User: One glutamate, on an acidic helix of the target, is surrounded by residues from every CDR loop of this nanobody. The target is SarZ, an HTH-type transcriptional regulator from Cuniculiplasma.

Target sequence: MDRENNQVDDYTRIWRSLGTIYKLMYNGMEKKFDEVGSNVLEYRILRILAESGKKTMANLADLNFVTQAWITGMTDKMEEKGYVKRVRSSDDRRVIYVELTEKGKEFIEKMRKVHDEFLKSFLSFIPPDDTSKMADIVENFSEELEKRVVTSL

Starting nanobody: EVQLLESGGGLVQPGGSLRLSCAASGRTFGIRAMGWFRQAPGKGREFVATIFRKTGSAYYGDSVKGRFTISRDNSKNTAYLQMNSLRAEDTAVYYCAARSRLGLGSRSSEGFDYWGQGTQVTVSS

Here is the predicted structure of the unmutated complex.
Amino acid sequence: MDRENNQVDDYTRIWRSLGTIYKLMYNGMEKKFDEVGSNVLEYRILRILAESGKKTMANLADLNFVTQAWITGMTDKMEEKGYVKRVRSSDDRRVIYVELTEKGKEFIEKMRKVHDEFLKSFLSFIPPDDTSKMADIVENFSEELEKRVVTSL
Amino acid sequence: EVQLLESGGGLVQPGGSLRLSCAASGRTFGIRAMGWFRQAPGKGREFVATIFRKTGSAYYGDSVKGRFTISRDNSKNTAYLQMNSLRAEDTAVYYCAARSRLGLGSRSSEGFDYWGQGTQVTVSS
């Protein structure tokens, strides 16, 4: 088996393993958020709004790597729960922002505790030195992959 | 929580060069990338360049490729924009920006969380 075929096999191992890790962590986190009447996508949206302020549907979809249809559906549900509201831009009324309510701000703080406790428990098997190394490696991946996606393919 | 301060703007002749600096202060730990946008009178904010904190990898807007270089010094939490071969159309207010998340909207101003006040660059004979 030549070098290029072996290298492609290792790229497949990376791709498959990252996908599996994501799905397993997503599933574990989803179970924890379900216990407080929430879910992972709701947490991600509320966290973004809490940390970065109001966002458009397109921006939320981009930040969460989902379609705008998914964001619209989740936003409808969160608005029904009183966590967010839609606000038209005063400068361009065609622009609609999603913004946290006071109830939403309180809820995201509860969810952040659930999130942090899950990560501490779920990943406790990783030695501390390895945790830092792994974080560095995956952050480097994410930076280079963003560049490749947004500049060419 | 993050404050960005631009410097280095000014008046320069066509073909000249300028170097912009952007110092970040405050809670800078979470910054994943810094970048530059520009806004000419009567126009929207145009993406100029971004640089990643960890790798130092960078990419550019089409109108500035080959003429501008973004760099950073993580020990000073500072990004730089070296602007060479300046043209009249480069005249704008240049804004430093920073973001705590990566994503597909990274060329959009909406993808950035923190902004400086801007520094004027004027290219005129």
């Amino acid at each position: 088996m030549d070098r290029e075929n072996n290298q492609v096999d290792d790229y497949t191992r990376i791709w498959r393993s990252l996908g599996t890790i994501y799905k397993l962590m997503y599933n574990g986190m989803e179970k924890k958020f379900d216990e407080v009447g929430s879910n992972v996508l709701e947490y991600r949206i509320l966290r973004i709004l809490a940390e970065s302020g109001k966002k458009t549907m397109a921006n939320l979809a981009d930040l969460n790597f989902v379609t705008q249809a998914w964001i619209t559906g989740m936003t409808d549900k969160m608005e029904e729960k009183g966590y967010v509201k839609r606000v038209r831009s005063s400068d361009d009324r065609r622009v609609i922002y999603v913004e946290l309510t006071e109830k939403g701000k309180e809820f995201i703080e509860k969810m952040r505790k659930v999130h942090d406790e899950f990560l501490k428990s779920f990943l406790s098997f990783i030695p501390p030195d390895d945790t830092s190394k792994m974080a560095d490696i995956v952050e480097n991946f994410s930076e280079e992959l963003e560049k490749r996606v947004v500049t060419s393919l | 929580e993050v404050q960005l301060l631009e410097s280095g703007g000014g008046l320069v002749q066509p073909g000249g060069s300028l170097r912009l600096s952007c110092a970040a202060s405050g809670r800078t730990f979470g910054i994943r990338a810094m970048g530059w946008f520009r806004q000419a009178p009567g126009k929207g904010r145009e993406f100029v360049a971004t640089i990643f904190r960890k790798t130092g990898s960078a990419y550019y807007g089409d109108s500035v490729k080959g003429r501008f270089t973004i760099s950073r010094d993580n020990s000073k939490n500072t990004a730089y924009l070296q602007m060479n071969s300046l043209r009249a159309e480069d005249t704008a207010v240049y804004y430093c920006a920073a973001r705590s998340r990566l994503g597909l909207g990274s060329r959009s101003s909406e993808g950035f969380d923190y902004w400086g006040q801007g520094t004027q660059v004027t290219v005129s004979s």

How is the site arranged?

Advisor: That glutamate is Glu143, numbering each chain sequentially rather than by an antibody scheme. CDR2 lies along its helix, while CDR3 touches the target's Glu146 and reaches a second patch running from Arg47 to Phe65. All structures and outcomes here are computed, and no experiment supports them. Each candidate is compared with the parent, the best design up to that point.

User: Binder Thr55, in CDR2, rests against target Asn140 and Glu143, hydrogen bonding to the latter through both backbone and side chain. What does T55E do?

Advisor: The candidate is far inferior by the score and is dropped. No reliable pose emerges, so its contacts are unknown. Replacing a hydroxyl with a negative charge beside target Glu143 probably causes repulsion.

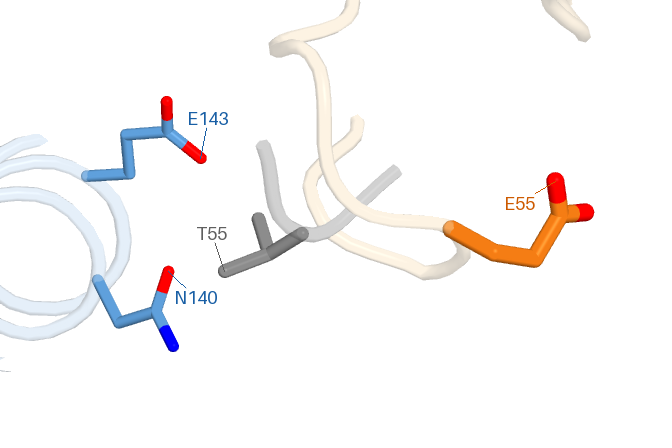
T55E laid onto the parent's pose near target Asn140 and Glu143, with the old side chain gray, the new one orange and target residues blue. The close-ups each come from a single predicted structure, whose polar contacts are dashed; a bond that most other predictions lack is treated as absent in the text.

User: What about F52Y+R101E? Binder Phe52 lies against target Glu143 and Glu146. Arg101, in CDR3, touches target Ile48, hydrogen bonds to Ser52 and pairs with Glu51, but sits near the positive Arg47.

Advisor: Predicted affinity rises, and this becomes the parent. Tyr52 keeps the ring contacts, reaches target Lys147 and hydrogen bonds to Glu146, although binder Tyr59 and Ser106 lose their bonds to that glutamate. Glu101 forms a salt bridge with target Arg47, turning a likely repulsion into an attraction. Either mutation could account for the gain.

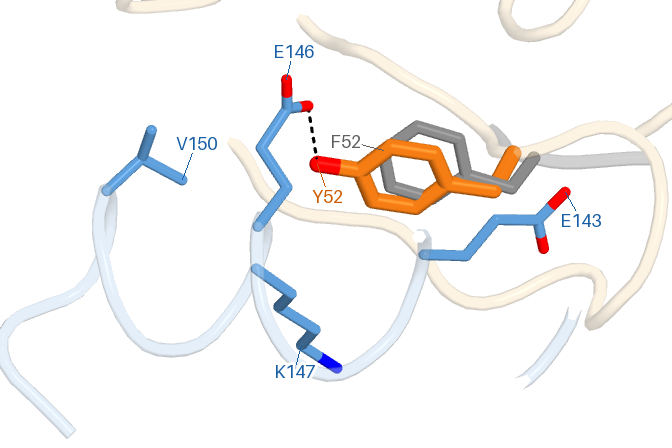
F52Y with target Glu143, Glu146, Lys147 and Val150.

User: Gly111 in CDR3 only grazes target Leu63. How does G111A fare?

Advisor: Predicted affinity is essentially unchanged, so the parent stays. Ala111 merely brushes target Asn59, suggesting that a methyl group is tolerated here but finds little to hold.

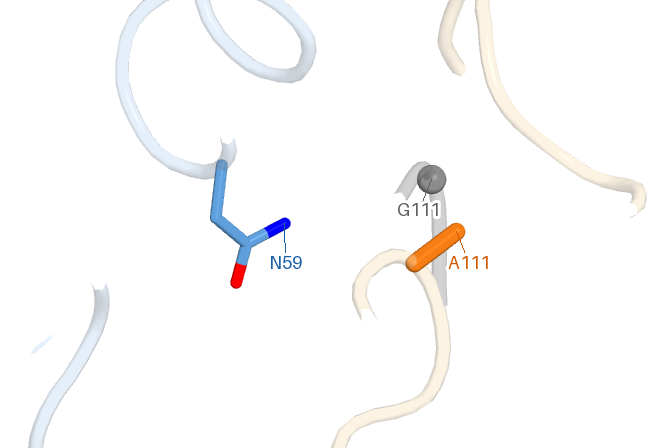
G111A near target Asn59.

User: And S100L, where the CDR3 serine has no consistent contact with the target?

Advisor: This candidate is predicted to bind better, and Leu100 is carried forward. It settles against target Glu51, whose methylene groups offer some nonpolar surface. Neighbouring binder Glu101 now touches target Leu63, though it also nears the like charge of Glu51. The extra packing plausibly outweighs that cost.

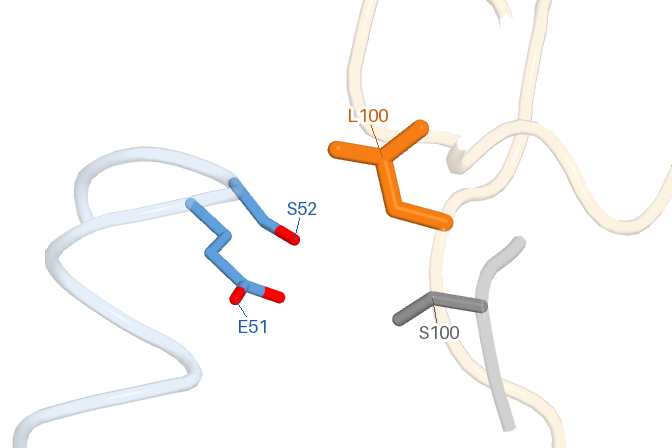
S100L beside target Glu51 and Ser52.

User: In this parent, Ser57 of CDR2 hydrogen bonds to target Glu144 and Lys147. What happens with S57T?

Advisor: Predicted affinity falls, and serine stays. Thr57 makes only faint contact with those residues. It still has a hydroxyl, but its branching may keep that group from pointing where the bonds require.

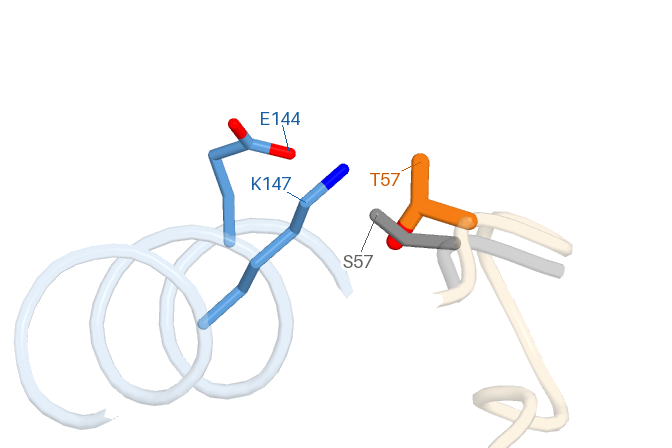
S57T with target Glu144 and Lys147.

User: S57R+G103Y changes the same serine along with Gly103 in CDR3, whose backbone hydrogen bonds to target Glu146. What is the result?

Advisor: It is predicted to bind much worse and is set aside. Arg57 gains a salt bridge to target Glu144 but presses against the positive Lys147, and binder Ala58 loses its backbone bond to that lysine. Tyr103 keeps the Glu146 bond and leans on target Asp62 and Leu63, while binder Leu104 comes off target Phe65. Bulk at either position may displace useful neighbours.

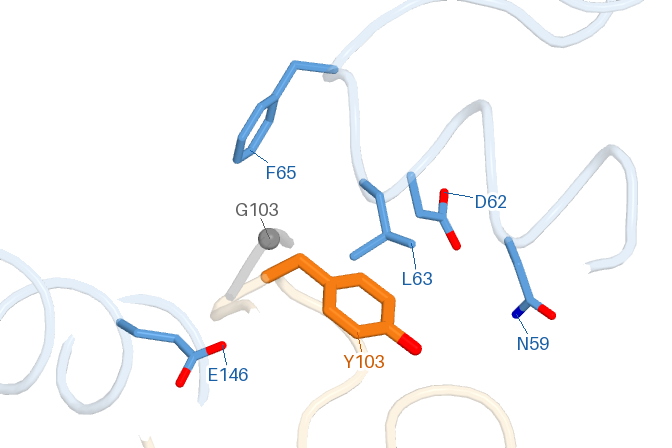
G103Y among target Asn59, Asp62, Leu63, Phe65 and Glu146.

User: How about S57F+L104D? Ser57 has those same hydrogen bonds, and Leu104 in CDR3 sits against target Asp62 and Phe65.

Advisor: Predicted affinity falls steeply, so neither mutation is kept. Phe57 covers target Glu144 and Lys147 without bonding to them, and binder Ala58 again loses its backbone bond. Asp104 gives up the hydrophobic contact with target Phe65 and puts a negative charge near Asp62. Both changes look unfavorable, but their shares cannot be separated.

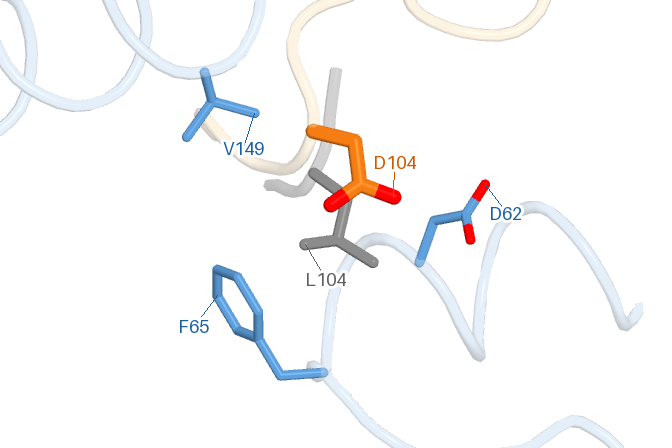
L104D with target Asp62, Phe65 and Val149.

User: What does G103T do alone, at the glycine whose backbone bonds to target Glu146?

Advisor: By the score, it is inferior to the parent, which stays. Thr103 preserves the bond and adds contact with target Leu63, so the contacts do not explain the decline. The loop may need a backbone shape that glycine adopts more easily.

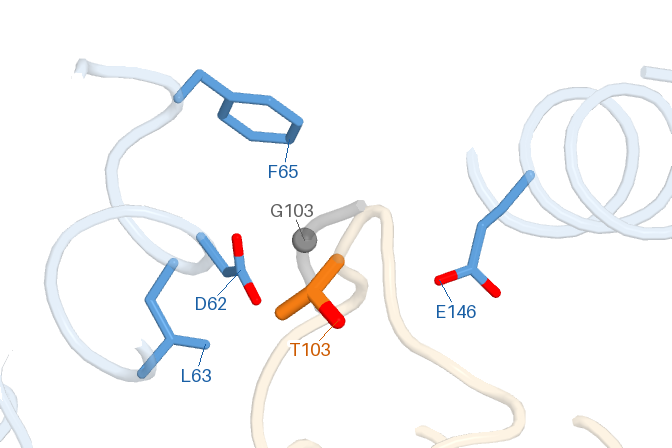
G103T with target Asp62, Leu63, Phe65 and Glu146.

User: Binder Thr55 packs against target Asn140 and Glu143 and hydrogen bonds to the glutamate. What comes of T55S?

Advisor: The candidate is superior by the score and becomes the parent. Ser55 retains the backbone and side-chain bonds to target Glu143 while shedding the packing, and binder Arg32 gains a bond to the backbone of target Glu139. Taken with T55E, this suggests that the position suits a small, neutral hydrogen-bond donor, perhaps seated more easily without the methyl.

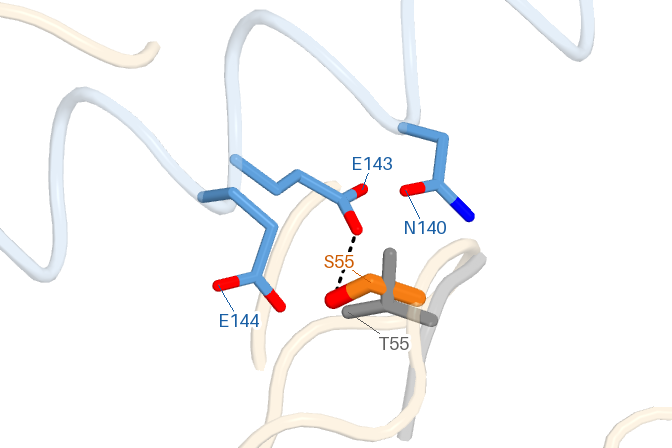
T55S with target Asn140, Glu143 and Glu144.

User: Ala58 in CDR2 bonds to target Lys147 through its backbone. What about A58W?

Advisor: Predicted affinity holds about level, and alanine is retained. Trp58 makes the same backbone bond and nothing more, so its large ring probably points away from the target.

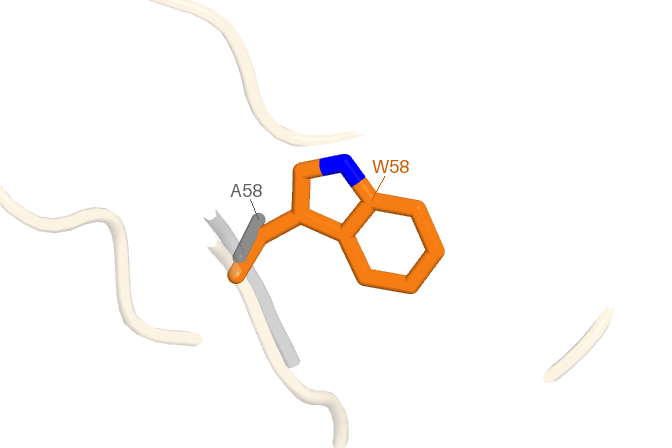
A58W, with no target residue close enough to be drawn.

User: In CDR3, Asp113 touches target Ser52 and forms a salt bridge with Lys55, while Tyr114 hydrogen bonds to the backbone of target Glu51. How does D113E+Y114K compare?

Advisor: It is far inferior by the score and goes no further. Glu113 keeps the aspartate's contacts, but Lys114 loses the hydrogen bond and scarcely reaches target Glu51 and Ser52. That makes the missing tyrosine the likelier cause, although the longer acid could also contribute.

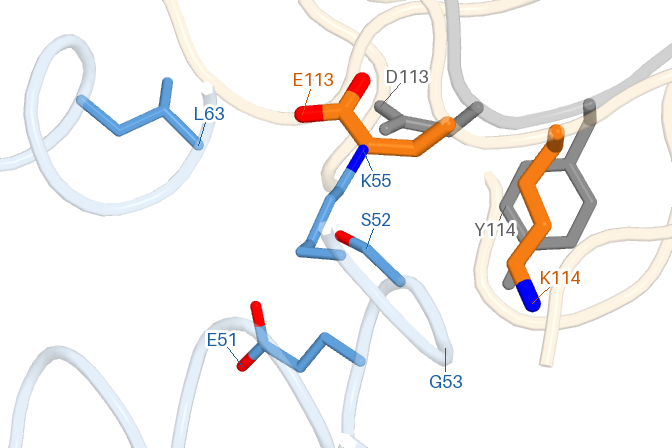
D113E+Y114K with target Glu51, Ser52, Gly53, Lys55 and Leu63.

User: Arg53 in CDR2 just skims target Glu143. What is the effect of R53N?

Advisor: The candidate is predicted to bind about as well as the parent, which remains in place. Asn53 is equally peripheral. A positive charge near this acidic helix seems to add little when it has no direct partner.

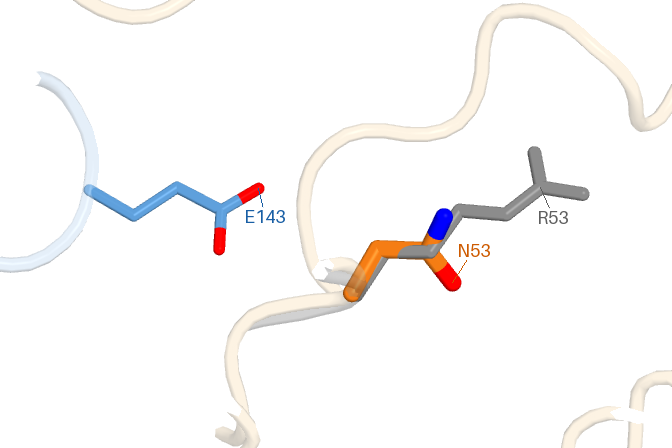
R53N near target Glu143.

User: And L102V+G105A, in CDR3? Leu102 lies across target Ser142, Glu143 and Glu146, and Gly105 lightly touches Asp62, Glu146 and Val150.

Advisor: Predicted affinity falls, and both are discarded. Val102 touches target Phe65 and Glu146 but leaves Ser142 and Glu143, while Ala105 gains a backbone bond to Asp62. Binder Arg32 switches its salt bridge from target Glu143 to Glu146, and binder Tyr52 loses its bond to Glu146. The shorter valine may unsettle this network, though the alanine cannot be ruled out.

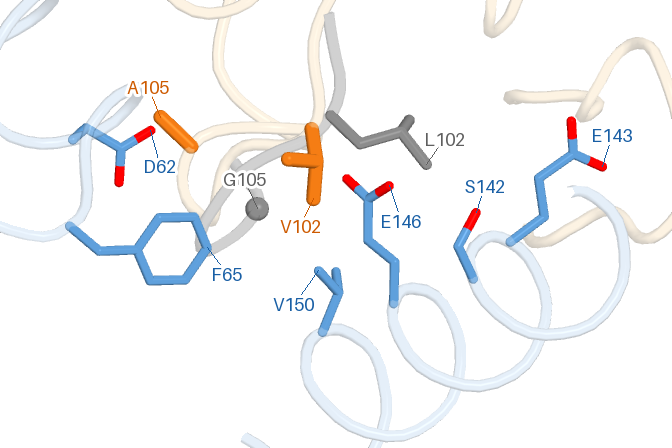
L102V+G105A with target Asp62, Phe65, Ser142, Glu143, Glu146 and Val150.

User: What does G103N do to the glycine that bonds with target Glu146?

Advisor: It is predicted to bind worse, so glycine stays. Like threonine and tyrosine, Asn103 keeps the backbone bond and touches target Leu63. Since all of these candidates decline, a side chain here probably crowds or strains the loop in a way the contacts do not reveal.

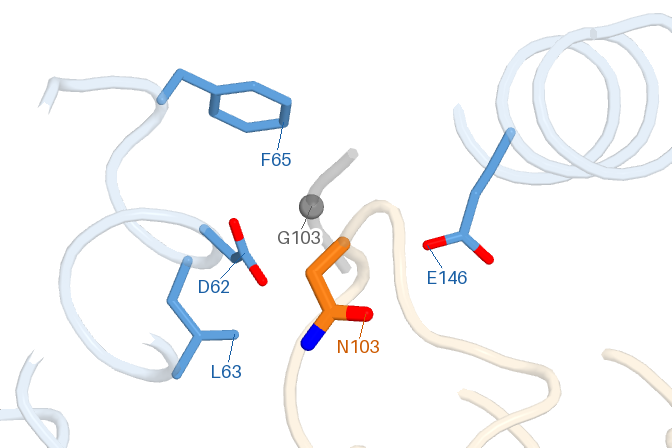
G103N with target Asp62, Leu63, Phe65 and Glu146.

User: Binder Glu101 pairs with target Arg47 and rests on Ile48 and Leu63, close to the like-charged Glu51. How does E101G fare?

Advisor: Predicted affinity falls sharply, no dependable pose is found, and the glutamate is kept. Glycine removes both the salt bridge and the packing, and may loosen CDR3. The original arginine also reached target Ile48, so a long side chain may matter here as well as charge.

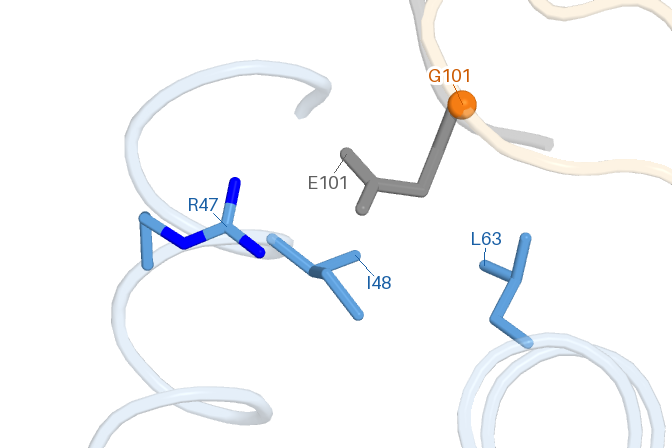
E101G with target Arg47, Ile48 and Leu63.

User: Ser106 in CDR3 makes only glancing contact with target Val150. What about S106V?

Advisor: This one is inferior by the score and is not adopted. Val106 is no better engaged with target Val150. Elsewhere, binder Glu110 loses its backbone bond to target Asn59, and binder Arg32 its bond to the backbone of target Glu139. The cost may be indirect, through loop shape.

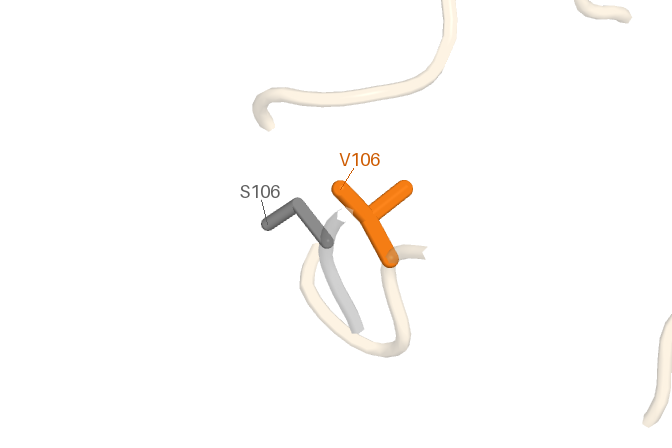
S106V, with no target residue near enough to be shown.

User: What happens with R32Q+Y52R? Arg32 in CDR1 forms a salt bridge with target Glu143 and hydrogen bonds to Ser142 and the Glu139 backbone. Binder Tyr52 lies on target Glu143, Glu146 and Lys147, bonding to Glu146 and the Lys147 backbone.

Advisor: The candidate is predicted to bind far worse, yields no trustworthy pose and is rejected. Gln32 lacks the charge for a salt bridge, while Arg52 replaces a well-seated ring with a positive group near target Lys147. Either could disrupt the hold on the helix.

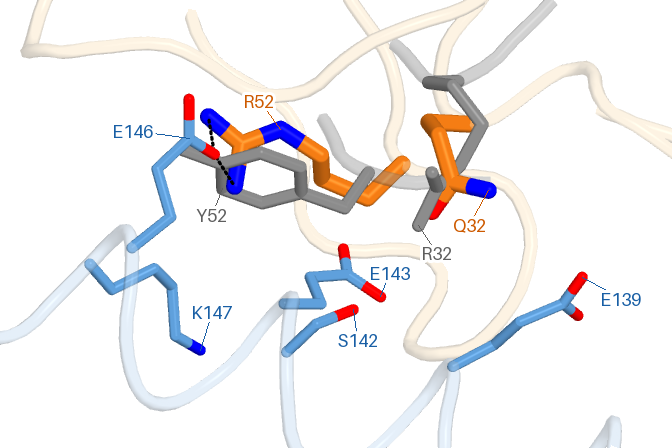
R32Q+Y52R with target Glu139, Ser142, Glu143, Glu146 and Lys147.

User: Which design is best overall, and what does this target want from a binder?

Advisor: The best carries F52Y+T55S+S100L+R101E. It is predicted to bind far better than the starting nanobody, with a confidently modelled interface.

Final sequence: EVQLLESGGGLVQPGGSLRLSCAASGRTFGIRAMGWFRQAPGKGREFVATIYRKSGSAYYGDSVKGRFTISRDNSKNTAYLQMNSLRAEDTAVYYCAARLELGLGSRSSEGFDYWGQGTQVTVSS

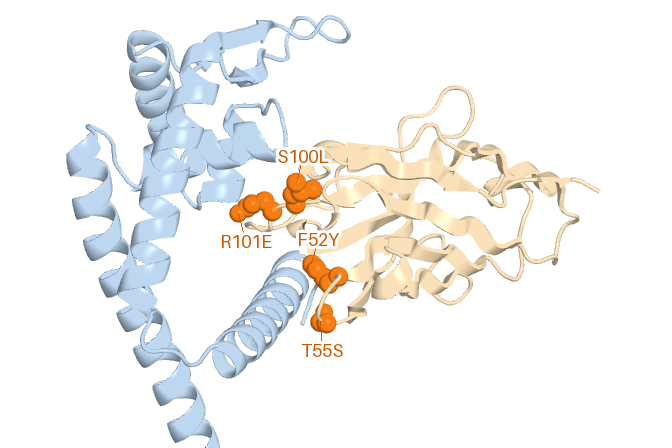
The final complex, with the target pale blue, the binder pale orange and side chains that differ from the start as orange spheres.

Along the target's acidic helix, the predictions favor positive charges with direct partners: binder Arg32 with Glu143, Lys54 with Asp136 and Glu139, and Arg99 with Glu146, though the last two were never varied. Around them, the favored binder has a tyrosine at 52, small hydroxyls at 55 and 57, a leucine at 102 lying on the helix and a glycine at 103.

On the second patch, they favor a long acidic residue at binder position 101 facing target Arg47, with leucines at 100 and 104 against target Glu51 and Phe65. The best design also keeps binder Asp113 paired with target Lys55 and Tyr114 bonded to the target's Glu51 backbone, although several of these preferences rest on paired mutations.

Binder positions 53, 58 and 111 tolerate the changes tried. The predictions argue against acids facing target Glu143 or Asp62, larger residues at binder positions 57 and 103, valine at 106, and stripping the side chain from 101.